# Side-chain swaps in a minibinder against an MbtH domain protein

A glutamine followed by two glycines marks one loop of the target site on this MbtH domain protein from Streptomyces. The site also takes in threonine-rich strands and a helix near the amino terminus. Target and binder are modelled together here, so every structure and binding outcome is a prediction rather than a measurement.

Target sequence: MSELVNRLSGADSRVVLGDAGLSATELHTRITRLRAVPLTFLDTQGGTTLDIAVDADRTVLDGADFTAGTGRLHIEGTLTLNRVPVRCTADVDLASRTGTGRIFEQRADHQEAV

Starting binder, 71 residues: SYTLIADPSITDVSVTETHPGVFILNLMGINLNIDEEDFPKDGYLYYTFSGKEYRLVLDKKKKILTLTREN

Structure prediction before any mutation:
Amino acid sequence: MSELVNRLSGADSRVVLGDAGLSATELHTRITRLRAVPLTFLDTQGGTTLDIAVDADRTVLDGADFTAGTGRLHIEGTLTLNRVPVRCTADVDLASRTGTGRIFEQRADHQEAV
Amino acid sequence: SYTLIADPSITDVSVTETHPGVFILNLMGINLNIDEEDFPKDGYLYYTFSGKEYRLVLDKKKKILTLTREN
């Protein structure tokens, strides 16, 4: 198993949502239309950015105002990291773009969400 | 400073070492933080971005980062 997957799945990490150049409006578009958003895990030595495939059914945006750039949001999604399928969860403050997040290793068979 | 070797089909890509062992890979306009410790000792870092899989190889002796699209 990848050491990176183990390291990121062992505990909650500080995260940053998006990239420095992305506006709150662009973040909203990425989450709701592109269904893909960058999330940087800060608790590695220099940070590790993952591109999250957004799970619309489990992502909660109603606590955030993307026009004002305020509030909190919950992102949930999937990705493949070092060829290991994983899920990612994060709770983020939109004004600061920071929060906490974690990945979970997902086995080869699909995991039922409901 | 690191040299980036990338597939010719990948445009608008660059790498910057911001601190020893800490990199920013700008891939298609998005900054991706990558740490030397993200690389397994005897392997490659496989990274999915925009639905494509990329292989990254870090050669610390030669200060080369190689980026290959795996699709």

At the outset, the binder's fourth strand pairs through Asn33 with the backbone of target Thr49, while its fifth pairs through Tyr46 with that of target Asn82. Each design is compared with the parent sequence, meaning the best one so far.

## Glutamine in place of Asn31

With glutamine in place of Asn31, on the binder's fourth strand, computed binding goes down. The asparagine rests against target Asp19. Glutamine carries the same amide one carbon farther out, but this design cannot be placed reliably on the target, so contacts offer no explanation.

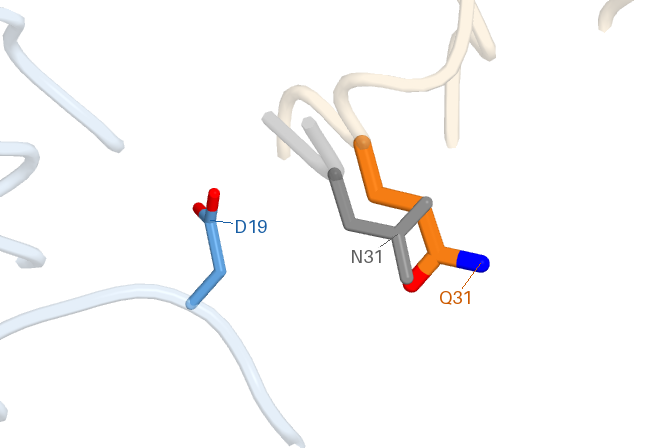
Glutamine (new, orange) in place of Asn31 (old, gray), with target Asp19 (blue). Only one of the repeated predictions is pictured each time, with dashes for its possible hydrogen bonds; some don't hold up in repeat predictions, and the text doesn't count them.

## Glycine in place of Asp35

Glycine in place of Asp35, farther along the same strand, makes a far better predicted binder. The aspartate lies against target Gln45 and hydrogen-bonds to the backbone of that residue and Gly46. Glycine only grazes this loop, but binder Glu36 and Glu37 now form hydrogen bonds with target Gln45. Removing the side chain may let the neighboring backbone settle against the loop. This design becomes the parent sequence.

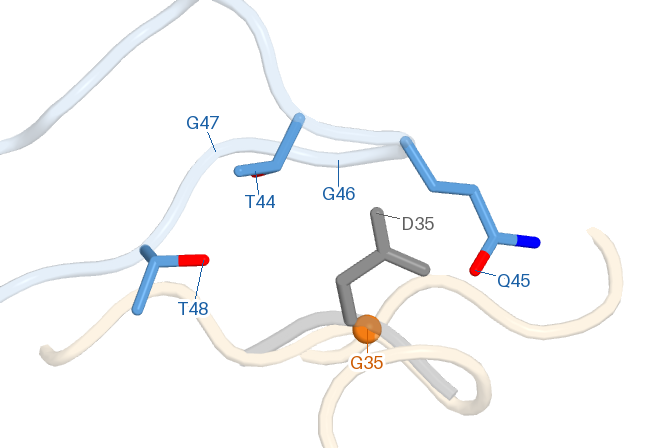
Glycine in place of Asp35, with target residues Thr44 through Thr48.

## Tyrosine in place of Gly29

The modelled interface deteriorates sharply with tyrosine in place of Gly29, in a binder loop. Whereas glycine just brushes target Asp19, tyrosine meets target Pro38 and hydrogen-bonds to target Arg30 and Asp51. The binder shifts, however, and although it gains other contacts, its Val22, Leu32 and Asn33 all lose packing. Making room for the ring seems to cost more than the new bonds repay.

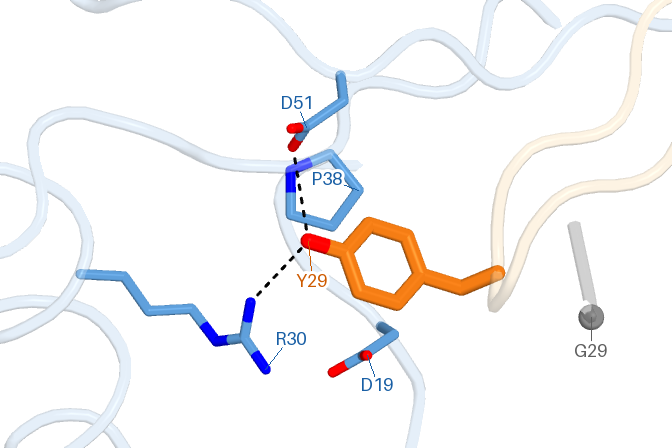
Tyrosine in place of Gly29, with the old binder overlaid on the new pose beside target Asp19, Arg30, Pro38 and Asp51.

## Threonine in place of Ile34

Threonine in place of Ile34 gives a much poorer predicted binder. This fourth-strand isoleucine makes only glancing contact with target Gly47, and the new design has no dependable modelled position. The contacts leave so large a loss unexplained.

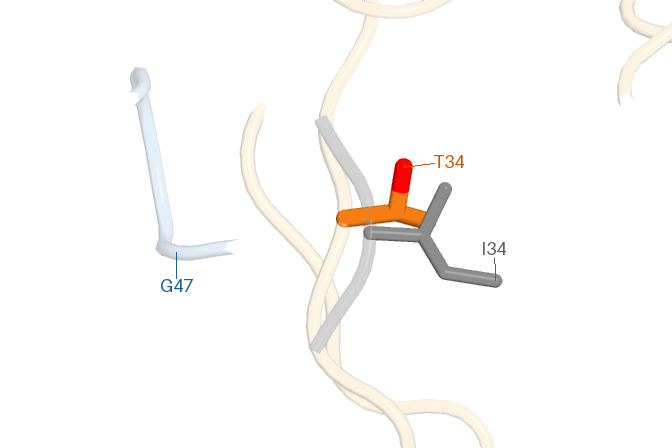
Threonine in place of Ile34, with target Gly47.

## Aspartate in place of Glu37

Aspartate in place of Glu37, in the loop after the binder's fourth strand, is predicted to be harmless. Both residues lean on target Gln45 and use their backbone to hydrogen-bond with target Arg7 and Gln45, which probably explains why a shorter side chain matters little. The parent sequence keeps glutamate.

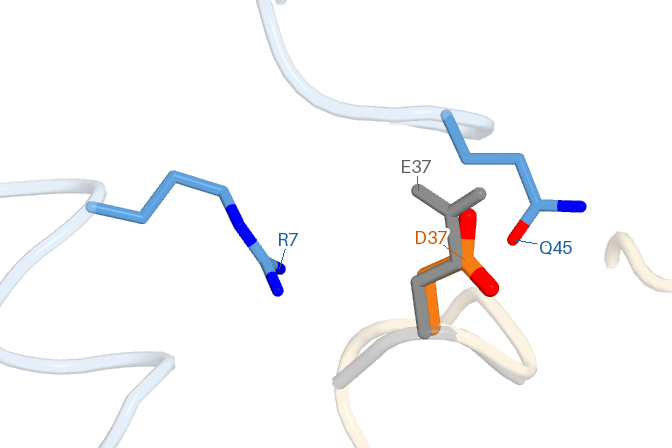
Aspartate in place of Glu37, with target Arg7 and Gln45.

## Serine in place of Glu36

Computed binding holds steady with serine in place of Glu36, in the same loop. Like glutamate, serine bonds to target Gln45 through both backbone and side chain, so a negative charge appears unnecessary here. Binder Gly21 adds a backbone hydrogen bond to that glutamine without evident benefit, and the swap is not kept.

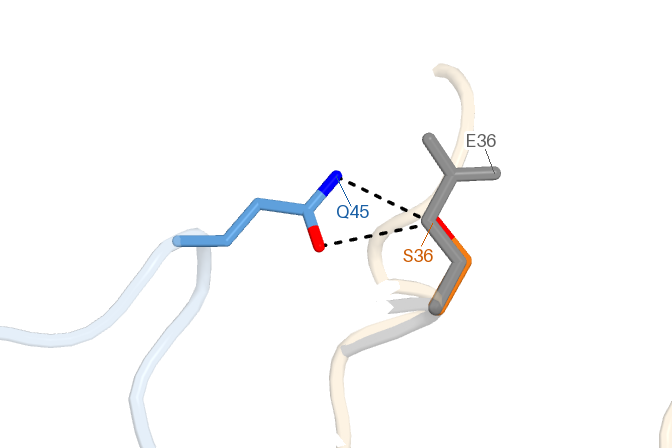
Serine in place of Glu36, with target Gln45.

## Glutamines in place of Asn33 and Gly35

With glutamine in place of both Asn33 and Gly35, computed binding falls steeply. In the parent sequence, Asn33 fits against target Thr40 and Gly47, bonds to the backbone of target Gly46 and pairs with target Thr49. In the new design the binder shifts: its Gln33 reaches target Arg7, Thr44 and Gln45, its Gln35 also meets that arginine, and its Asn31 takes over the pairing with target Thr49. The fourth strand appears to have slipped by two residues, though neither swap can be blamed alone.

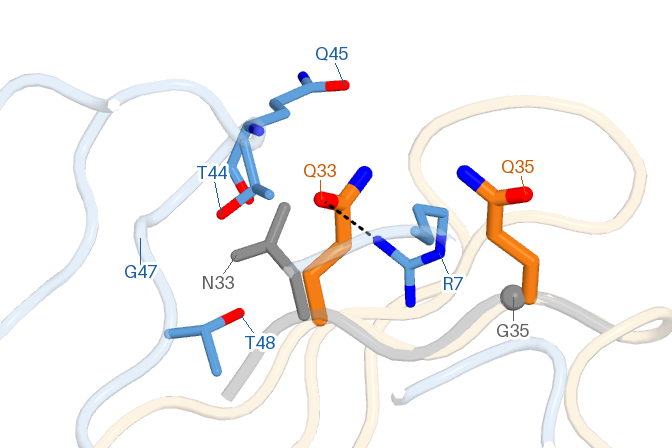
Glutamines in place of Asn33 and Gly35, with the old binder overlaid on the new pose beside target Arg7, Thr44, Gln45, Gly47 and Thr48.

## Aspartate in place of Tyr47

Aspartate in place of Tyr47, on the binder's fifth strand, is predicted to be very harmful. Tyrosine lies against target Thr49 and Leu50 and hydrogen-bonds to the threonine's backbone. The aspartate design yields no trustworthy arrangement of the complex. Plausibly, a short, charged side chain cannot fill the ring's space and is costly to shield from water.

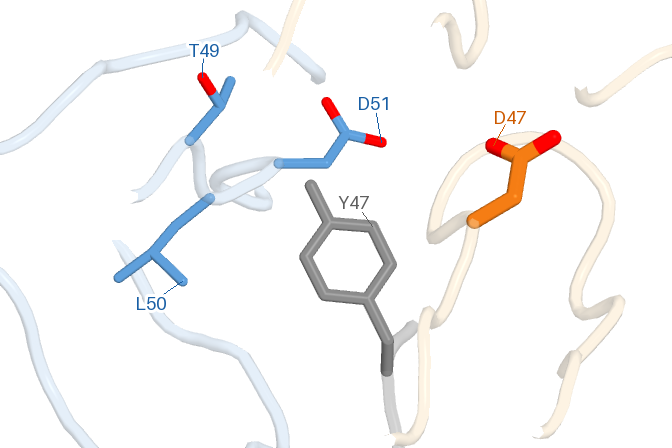
Aspartate in place of Tyr47, overlaid on the earlier design's pose, with target Thr49, Leu50 and Asp51.

## Lysine in place of Asn31

Lysine in place of Asn31 leaves computed binding about the same. The asparagine now only skims target Asp19 and Thr49. Lysine hydrogen-bonds to that aspartate through its backbone, with no salt bridge despite the opposite charges. Its tolerance suggests that length alone does not explain the earlier glutamine result, although that design still had Asp35. Asn31 stays.

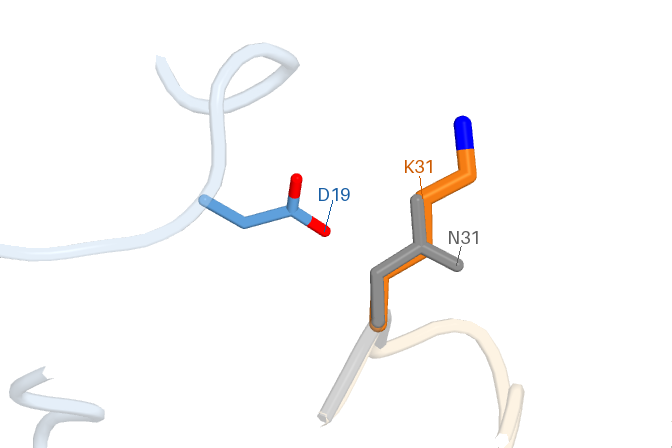
Lysine in place of Asn31, with target Asp19.

## Glutamates in place of Pro40 and Tyr44

The modelled interface improves with glutamate in place of both Pro40 and Tyr44. The proline, in a binder loop, has no lasting target contact, whereas Glu40 hydrogen-bonds to target Ser2, Asn82 and the backbone of Glu3. On the binder's fifth strand, residue 44 scarcely reaches target Asn82 before or after. Binder Asp38 loses its salt bridge to target Arg7.

A carboxylate is well suited to such a cluster of hydrogen-bond donors, but the swaps are not tested separately, so the gain belongs to the pair. Both enter the parent sequence.

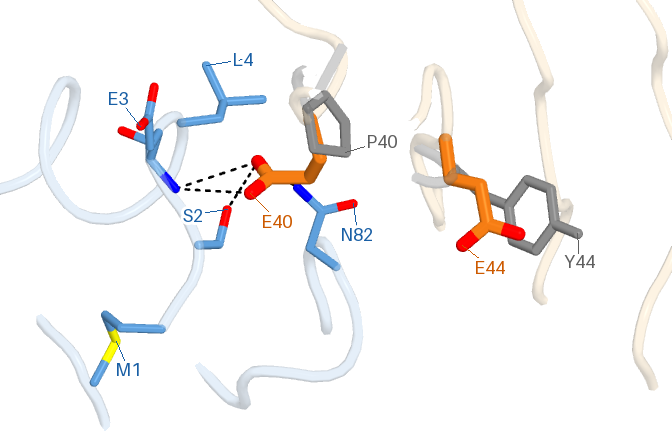
Glutamates in place of Pro40 and Tyr44, with target Met1 through Leu4 and Asn82.

## Methionine in place of Leu45

Methionine in place of Leu45, on the fifth strand, gives a comparable predicted binder. Either side chain makes only light contact with target Leu4, Leu81 and Asn82. One nonpolar residue apparently stands in for another of similar size, and leucine is retained.

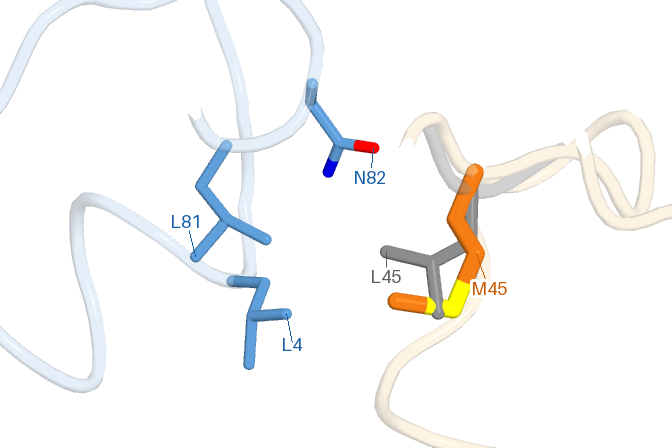
Methionine in place of Leu45, with target Leu4, Leu81 and Asn82.

## Serine in place of Ile34

Serine in place of Ile34 is predicted to be harmless. It adds a hydrogen bond between its backbone and that of target Gly47, and binder Asp38 regains its salt bridge to target Arg7, while binder Asn33 loses its packing against target Thr40. These changes may cancel. Polarity alone therefore seems unlikely to explain the threonine result, though the parent sequence has changed in between. Isoleucine remains.

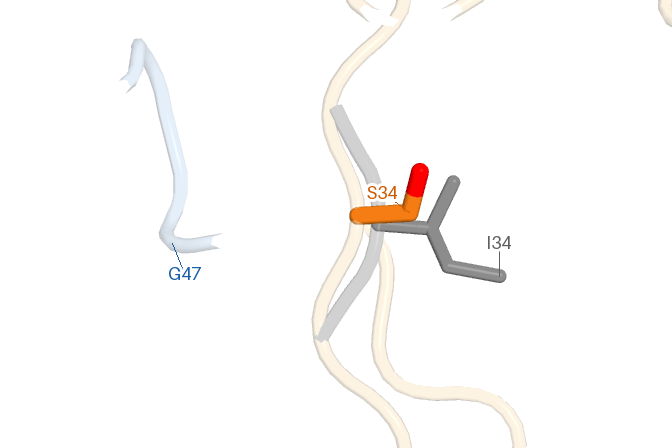
Serine in place of Ile34, with target Gly47.

## Proline in place of Leu45

Proline in place of Leu45 makes a far poorer predicted binder. Of leucine's faint contacts, only the one with target Asn82 survives. Despite some gains nearby, binder Glu40 lets go of target Ser2, and binder Glu37 loses its backbone bond to target Arg7. Proline lacks an amide hydrogen and restricts the backbone, so it may distort the fifth strand in a way that methionine does not.

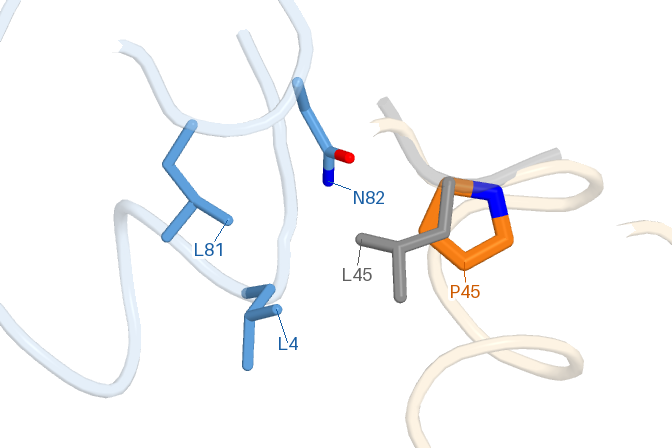
Proline in place of Leu45, with target Leu4, Leu81 and Asn82.

## Phenylalanine in place of Tyr47

Computed binding goes up with phenylalanine in place of Tyr47. The hydrogen bond to target Thr49 disappears, as does the packing there and at target Leu50, leaving the ring in light contact with target Thr80 and Leu81. Binder Thr48 trades a hydrogen bond to target Thr80 for packing against it.

These contacts do not readily explain the gain. Taken with the aspartate result, it suggests that the position favors a nonpolar ring, perhaps to support the binder's own fold. Phenylalanine joins the parent sequence.

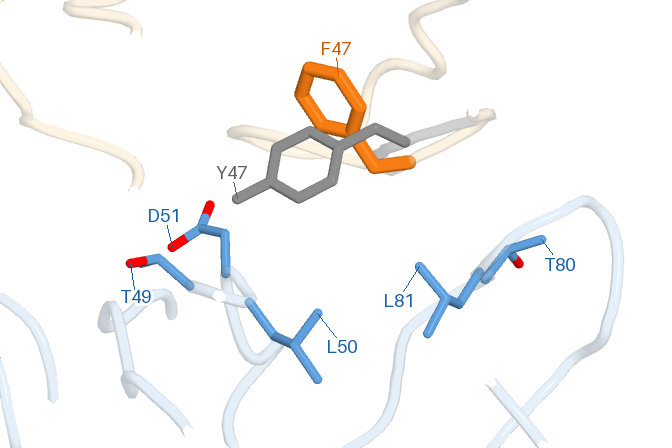
Phenylalanine in place of Tyr47, with target Thr49, Leu50, Asp51, Thr80 and Leu81.

## Glutamate in place of Asp38 and phenylalanine in place of Tyr46

The modelled interface deteriorates with glutamate in place of Asp38 and phenylalanine in place of Tyr46. In the current parent sequence, the loop residue Asp38 again forms a salt bridge with target Arg7. The longer glutamate keeps its contacts with target Leu4 and Thr48, but the bridge passes to binder Glu37, which loses its backbone bond to the arginine. Binder Glu40 also loses its bond to target Glu3.

Phe46 preserves the tyrosine's contacts with target Asn82 and Arg83. The visible changes thus center on the binder's loop, but either swap could contribute, and neither is kept.

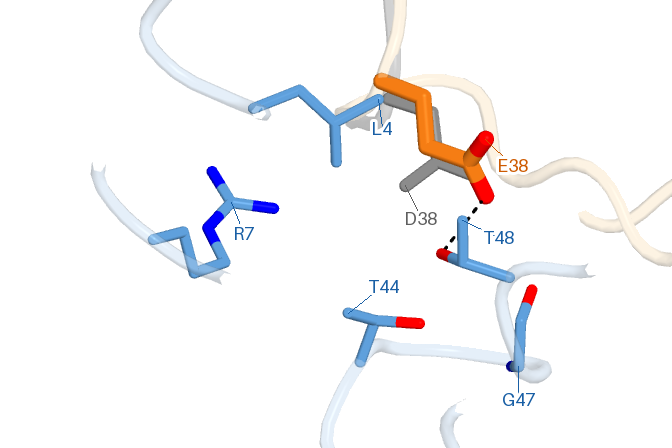
Glutamate in place of Asp38, with target Leu4, Arg7, Thr44, Gly47 and Thr48.

## Serine in place of Asn31

With serine in place of Asn31, computed binding is essentially unchanged. Both small polar residues sit at the very edge of contact with target Asp19 and Thr49, so there is presumably little to gain or lose. The parent sequence stands.

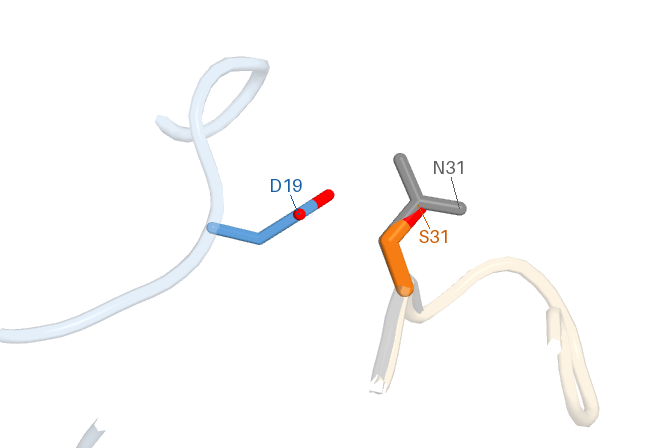
Serine in place of Asn31, with target Asp19.

## What the target wants from a binder

The best design of the series carries glycine in place of Asp35, glutamates in place of Pro40 and Tyr44, and phenylalanine in place of Tyr47. It is a far better predicted binder than the start, and its interface is modelled with confidence.

Final sequence: SYTLIADPSITDVSVTETHPGVFILNLMGINLNIGEEDFEKDGELYFTFSGKEYRLVLDKKKKILTLTREN

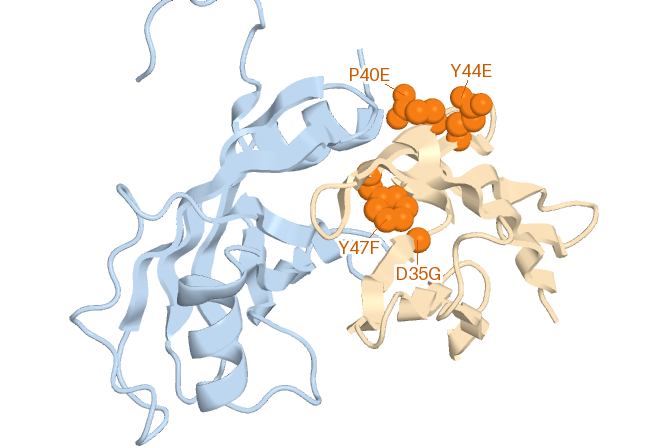
The whole final complex, with the target pale blue, the binder pale orange and the side chains that differ from the start as orange spheres.

The predictions favor a binder held by two backbone pairings, Asn33 with target Thr49 and Tyr46 with target Asn82. Binder Val22, Ile30, Leu32 and Phe49 supply nonpolar packing around them. Between the paired strands runs an acidic loop, in which Glu37 offers its backbone to target Arg7 and Gln45, Asp38 forms a salt bridge with that arginine, and Glu40, favored together with Glu44, reaches target Ser2 and Asn82.

In the binder, the models prefer glycine to aspartate at position 35 and a ring without a hydroxyl at 47. They tolerate serine at 34 or 36, aspartate at 37, methionine at 45, and lysine or serine at 31. They disfavor a bulky tyrosine at 29, proline at 45, aspartate at 47, paired glutamines at 33 and 35, and glutamate at 38 combined with phenylalanine at 46. For less clear reasons, they also weigh against glutamine at 31 and threonine at 34.